The target is the core-binding (CB) domain-containing protein from Burkholderia.

Target sequence: MTTPVNSSRRDWHPSHARQEVLSARINEGKATFRAVSDEWLGKKRKTWTERHFGEILRMLEADAYPYIGSRPMRSVTAHDVLALMRRVEERGSPSVAIKLRQYVSNVFQYAVITLRADTDPASVLCGSVLNLRRRMLGR

Starting binder sequence: SDELREAFLKQFFDPDDLEDMGITATFDEDTKILTLTNPNGTKVFRFTSDGTLSIVDNGKEKATARADADGDFDFEWAQ

Backbone model:
Amino acid sequence: MTTPVNSSRRDWHPSHARQEVLSARINEGKATFRAVSDEWLGKKRKTWTERHFGEILRMLEADAYPYIGSRPMRSVTAHDVLALMRRVEERGSPSVAIKLRQYVSNVFQYAVITLRADTDPASVLCGSVLNLRRRMLGR
Amino acid sequence: SDELREAFLKQFFDPDDLEDMGITATFDEDTKILTLTNPNGTKVFRFTSDGTLSIVDNGKEKATARADADGDFDFEWAQ
């Protein structure tokens, strides 16, 4: 497809040769957790209030991006996600840890569908979040 | 039908995203399988008549999704 897009939002268009360059950029340059997360947030903000968007962004900026934001999506493991949750839990915020896991999982689900990841490493932690919550509640 | 597939694609892709991401989408009308492919990977989705879809890997379901009350798909991963 070689039709020029008159909007200044896009400077280039896929072609056979450019498709190969674009795919490599998407896999490498946009395949970090932060890059994919920014894309996901952009899609979800259309359905959220600005307050809700800001709360989620602040959580990701405080509790995910410093640790996994620059990591390639495919390099992030379940252990990495558990470590994020434990840091939040250790400061006395188990409900935030549960929400953090869910939002990280949502970013990975988006990555899987858009071919930037193979699996969701946070998915195996749903039982672990329940166990963490039960431990905190004293059950 | 095409409506469930289009709803799924609209949830995850803006109109130009498939082209911009280099993703080829093919759909088999007989099996109800959507395949998304680019040079770095392939994902296979199977749509069912009850309004669910599944991610399939080597013929085995790895995750399923159903539209929630807002029409969004949320995956439940197997094992």

All structures here are computed, and every effect on binding is inferred from those models rather than measured.

What happens when the starting binder takes D20R, K43N, D57V and W77F together? Its D20 grazes target I26, while D57 has no steady partner. K43 lies against target V112, L115 and D118, bonding to the D118 backbone, and W77 covers target V112, T119, D120 and S123.

The combination is expected to help, so it becomes the template, the design that later variants build on and are compared with. The binder settles differently: R20 meets target S23 and forms a backbone hydrogen bond with N27, while N43 bonds to the target backbone at V112 and I113. V57 rests on target D118, and F77 on Q109 and D120. Removing an acid near D118 and pairing exposed backbone groups may both contribute, but no substitution can be credited alone.

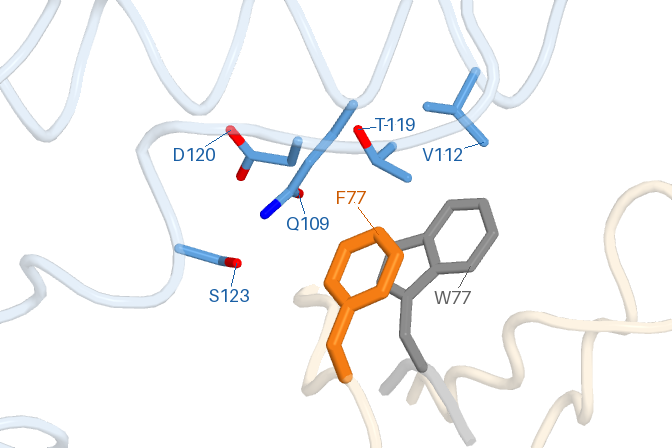
W77F beside target Q109, V112, T119, D120 and S123, with the old side chain gray, the new one orange and target residues blue. Dashes in these pictures mark polar contacts in a single prediction; a bond that most other predictions lack is treated as absent in the text.

How does R20H fare, given that the binder's R20 touches target S23 and N27?

This substitution is predicted to hurt, and R20 stays. Histidine only skims target R18, L22 and I26, and the N27 bond disappears. Like the original aspartate, it may be too short to settle against this patch.

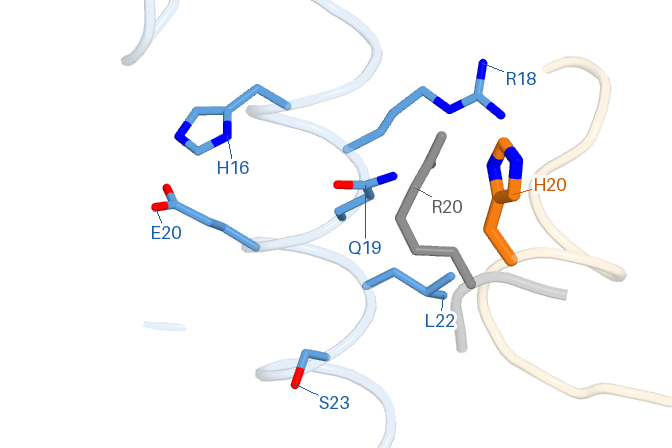
R20H with target H16, R18, Q19, E20, L22 and S23.

What does G41Q do, where the binder's glycine only brushes target L115?

It is expected to help and joins the template. Q41 lies along target L115 and hydrogen-bonds to R74 and to the backbone of V112 and A117. Binder L36 and N38 also engage L115, although M21 and I23 give up contacts around T114. The amide, both donor and acceptor, probably satisfies polar groups that glycine cannot reach.

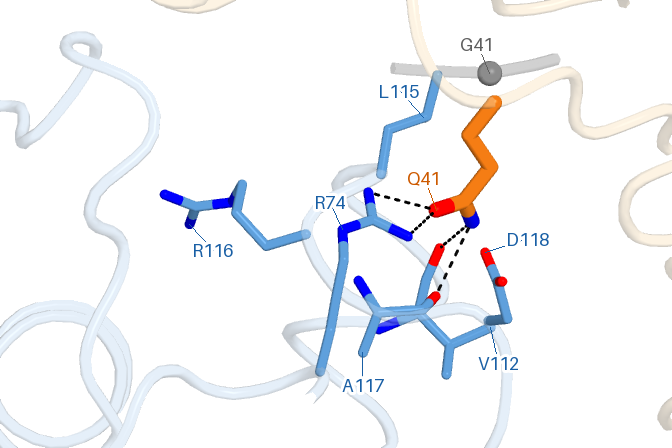
G41Q among target R74, V112, L115, R116, A117 and D118.

Binder I55 sits just at the edge of target V112 and I113, so what comes of I55R?

The prediction is that it hurts, leaving the template unchanged. R55 bonds to the target's D118 backbone, but the binder moves, losing the hold of L36 and N38 on L115 and the bond from Q41 to V112. A long, charged side chain seems a poor fit beside this nonpolar patch.

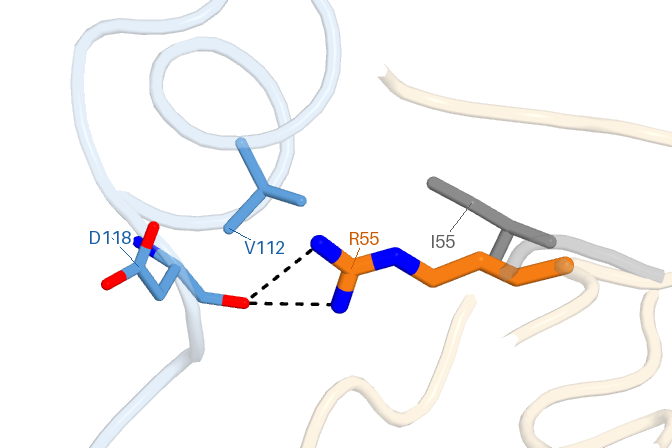
I55R near target V112 and D118, with the old binder overlaid on the new pose.

What about K32Q with I55L? Binder K32 has no lasting target contact, and I55 lightly touches target V112 and I113.

The pair is expected to help, and both are carried forward. Neither new residue gains a contact, but binder M21 returns to target R116 and F77 reaches I113. Leucine may let its neighbours sit better, though the contacts do not reveal which substitution matters.

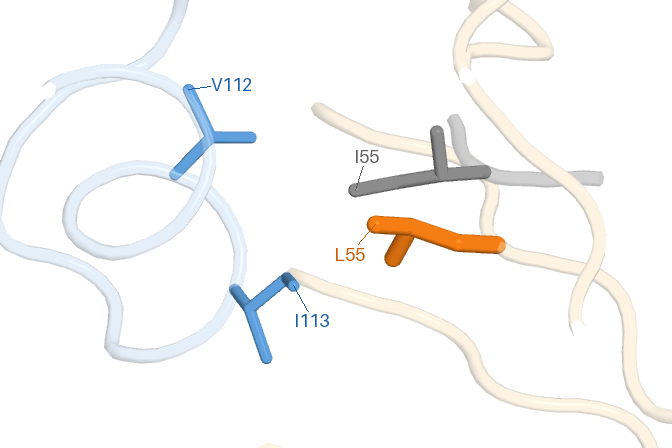
I55L next to target V112 and I113.

How does the binder respond to N43I and V57A? Its N43 bonds to the target's V112 and I113 backbone and touches L115, while V57 leans on target D118.

This variant is expected to hurt greatly and is dropped. I43 touches target V112 and L115, but its side chain cannot hydrogen-bond, and A57 falls short of D118. The binder also shifts, breaking the bond between its R20 and target N27. Either substitution could account for the decline.

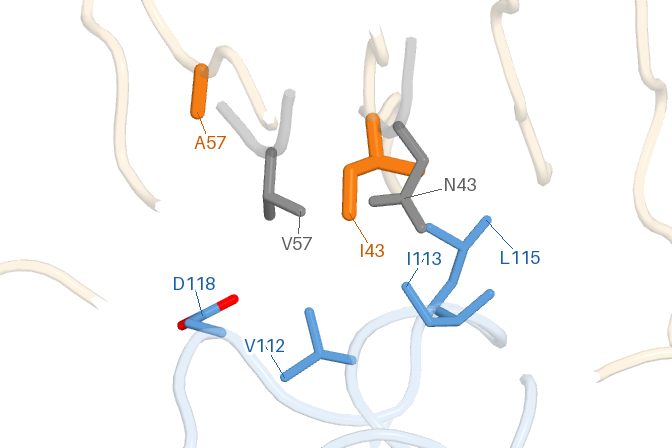
N43I and V57A with target V112, I113, L115 and D118.

What follows from V57Y and F77Y, when binder V57 contacts target D118 and F77 covers Q109, V112 and I113?

A large loss in binding is predicted, so neither is kept. Y57 gains a hydrogen bond to target D118, but Y77 moves over to D120 and S123, and the repositioned binder loses its bonds to N27 and from Q41 to V112. The added bulk or hydroxyl groups may pull it off the nonpolar patch.

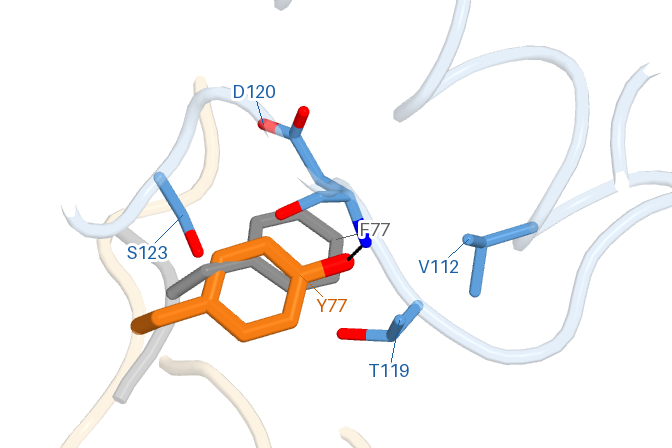
F77Y near target V112, T119, D120 and S123, with the old binder overlaid on the new pose.

Does L55M matter, where the binder's leucine just skirts target V112 and I113?

It is expected to make little difference, and L55 remains. Methionine does reach target I113, suggesting that this position accepts a flexible nonpolar residue without profiting from the closer contact.

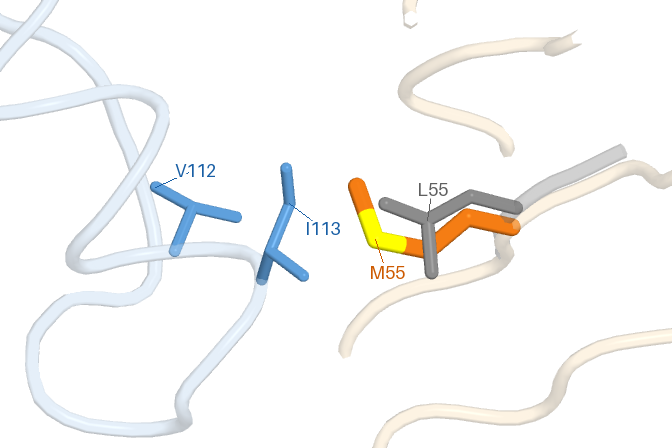
L55M beside target V112 and I113.

What is the effect of N40D and K62V? Binder N40 hydrogen-bonds to target E28, and K62 is in faint contact with D118 and T119.

Predicted binding is about the same, and the template stands. D40 trades the E28 bond for a salt bridge with target R74, while V62 has no steady partner. One polar interaction may simply offset the other.

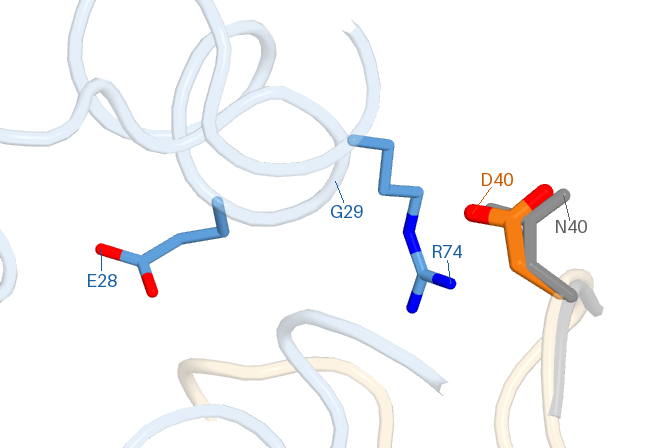
N40D with target E28, G29 and R74.

What if A7R, Q41D, N43R and K62V come together? Binder A7 has no stable contact, and K62 grazes target D118 and T119. Q41 bonds to target R74 and the V112 and A117 backbone, and N43 to the V112 and I113 backbone.

The set is expected to hurt badly and is discarded. D41 forms a salt bridge with target R74 but sits near acidic D118; R43 pairs with D118 but sits near basic R74. R7 and V62 find no partner, and the binder shifts. With opposite target charges so close, each new attraction plausibly brings a repulsion.

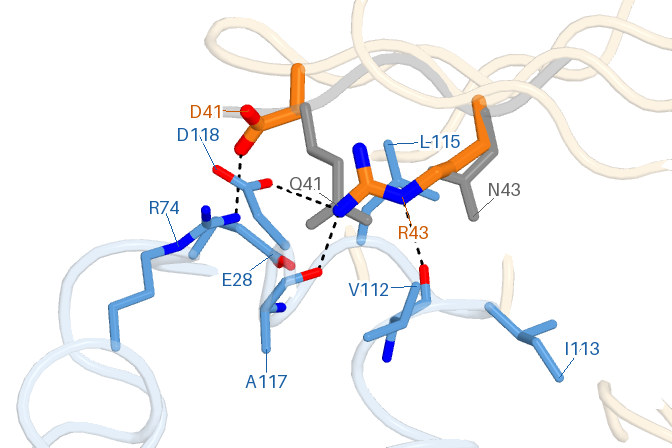
N43R and Q41D among target E28, R74, V112, I113, L115, A117 and D118, with the old binder overlaid on the new pose.

Where does F77I lead, with the binder's ring resting on target Q109, V112 and I113?

The models show no real change, so F77 is retained. I77 keeps target Q109 and V112 but loses I113, while binder Q79 picks up V124 and N40 releases E28. Nonpolar character seems to matter more here than the ring itself.

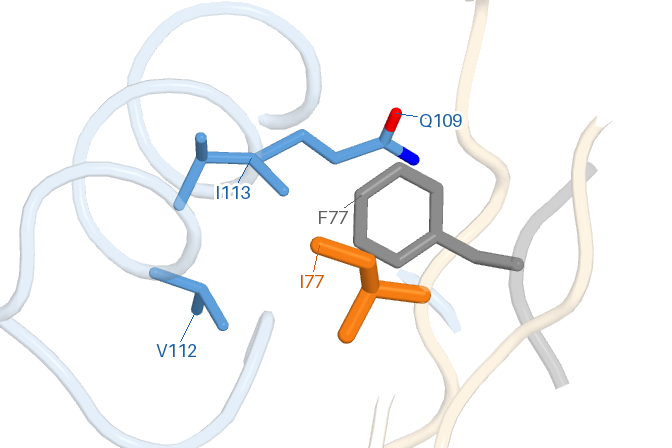
F77I against target Q109, V112 and I113.

How do T37W and N38Y work out? Binder T37 brushes target L115, while N38 lies against it and bonds to its backbone.

They are expected to hurt severely and are left behind. The modelling finds no reliable bound arrangement, so new contacts cannot be assigned. Large rings may crowd L115 and displace the N38 bond, but that is conjecture.

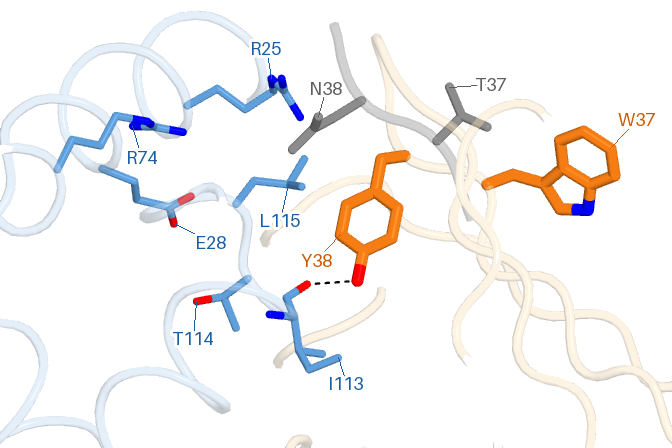
N38Y and T37W with target R25, E28, R74, I113, T114 and L115.

What about Q41N with F77D? Binder Q41 bonds to target R74, V112 and A117, and F77 lies over Q109, V112 and I113.

Predicted binding falls sharply, and the template is kept. The shorter N41 still bonds to target R74 and A117 but misses V112, while D77 leaves the patch and only grazes S123. Lost reach and a charge in place of a nonpolar ring could both contribute.

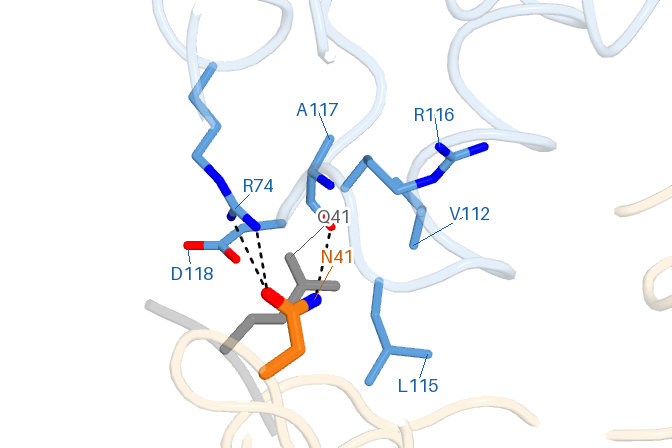
Q41N among target R74, V112, L115, R116, A117 and D118.

What does T37L change, given that the binder's threonine has only a glancing contact with target L115?

Its expected effect is neutral, and T37 stays. Leucine engages L115 no more closely, so its extra nonpolar surface probably goes unused. The bonds to target N27 and E28 vanish without an evident cost.

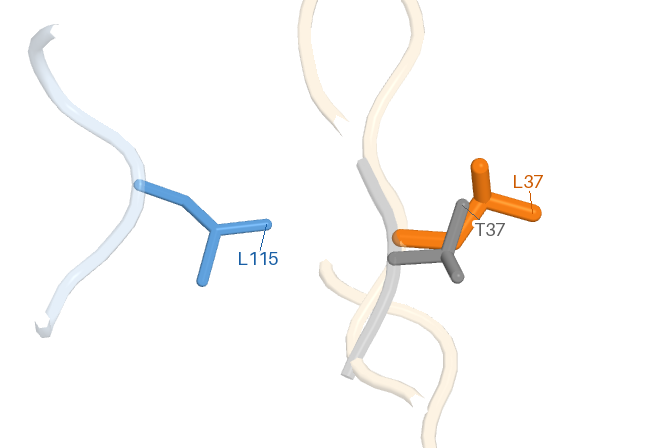
T37L near target L115.

How does a variant with Q11E, Q41R, F45N and L55I behave? Binder Q11 skims target K43, Q41 bonds to R74, V112 and A117, F45 presses on I113, and L55 borders V112 and I113.

It is expected to hurt heavily and is not adopted. No dependable complex emerges. An arginine facing target R74 and the loss of a ring against I113 are plausible causes, but the contacts cannot settle it.

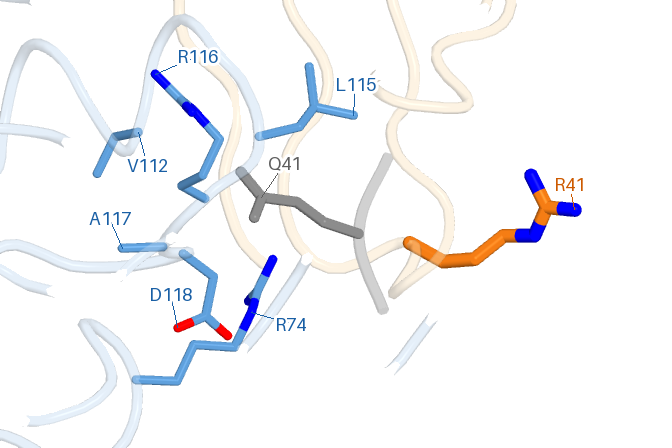
Q41R with target R74, V112, L115, R116, A117 and D118, with the variant overlaid on the earlier design's pose.

What results from N43Q and F77N? Binder N43 bonds to the target's V112 and I113 backbone, and F77 contacts Q109, V112 and I113.

The models point to much weaker binding, so both are set aside. Q43 bonds to the target's A117 backbone instead, N77 has no steady contact, and the binder slides, breaking the bond from its N38 to L115. The longer amide may be out of register, and asparagine likely cannot replace the ring's nonpolar surface.

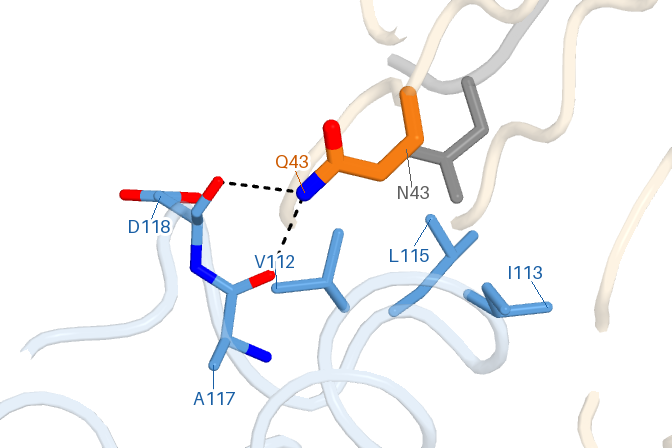
N43Q beside target V112, I113, L115, A117 and D118.

What happens with T37S and V57A, where binder T37 lightly meets target L115 and V57 rests on D118?

This pair is expected to hurt a great deal and is not kept. S37 still grazes target L115, but A57 loses D118, while binder I23 leaves L115 and F77 leaves I113. Both variants containing V57A fare poorly, which suggests that valine's bulk matters, although it is never changed alone.

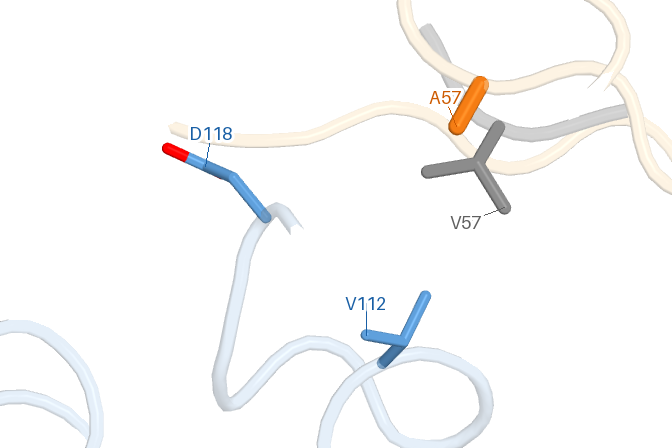
V57A near target V112 and D118.

The best design overall carries D20R, K32Q, G41Q, K43N, I55L, D57V and W77F. It has a confidently modelled interface and is predicted to bind far better than the start.

Final binder sequence: SDELREAFLKQFFDPDDLERMGITATFDEDTQILTLTNPNQTNVFRFTSDGTLSLVVNGKEKATARADADGDFDFEFAQ

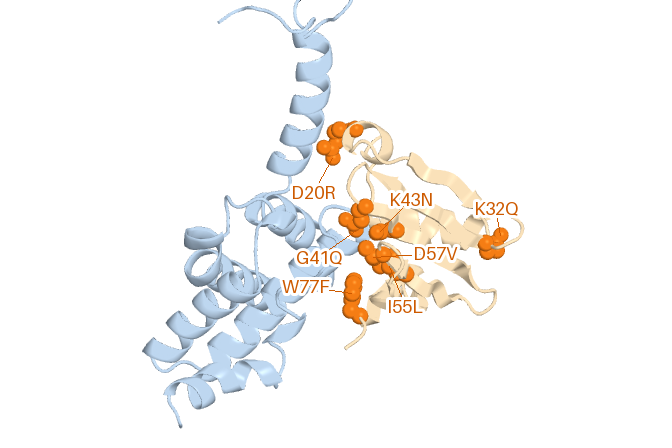
The final complex, with the target pale blue, the binder pale orange and side chains that differ from the start as orange spheres.

So what does this target want from a binder? The predictions favor nonpolar cover around target V112, I113 and L115. Binder F8, F12, F45, F75 and F77 gather on I113, and I23 and L36 meet L115, with isoleucine also tolerated at 77. They also favor neutral amides of the right length, binder N38, Q41 and N43, bonding to the target backbone from V112 to A117, with Q41 reaching R74 as well. Around that core, they prefer arginine to histidine at binder position 20, leucine or methionine at 55, and probably valine at 57.

The models argue against arginine at binder position 55. Less certainly, because these come in combinations, they disfavor charges at 41 and 43 between target R74 and D118, polar residues at 45 or 77, large rings at 37 and 38, and alanine at 57. A new hydrogen bond or salt bridge brings no predicted gain in these variants when it comes with a disturbed core.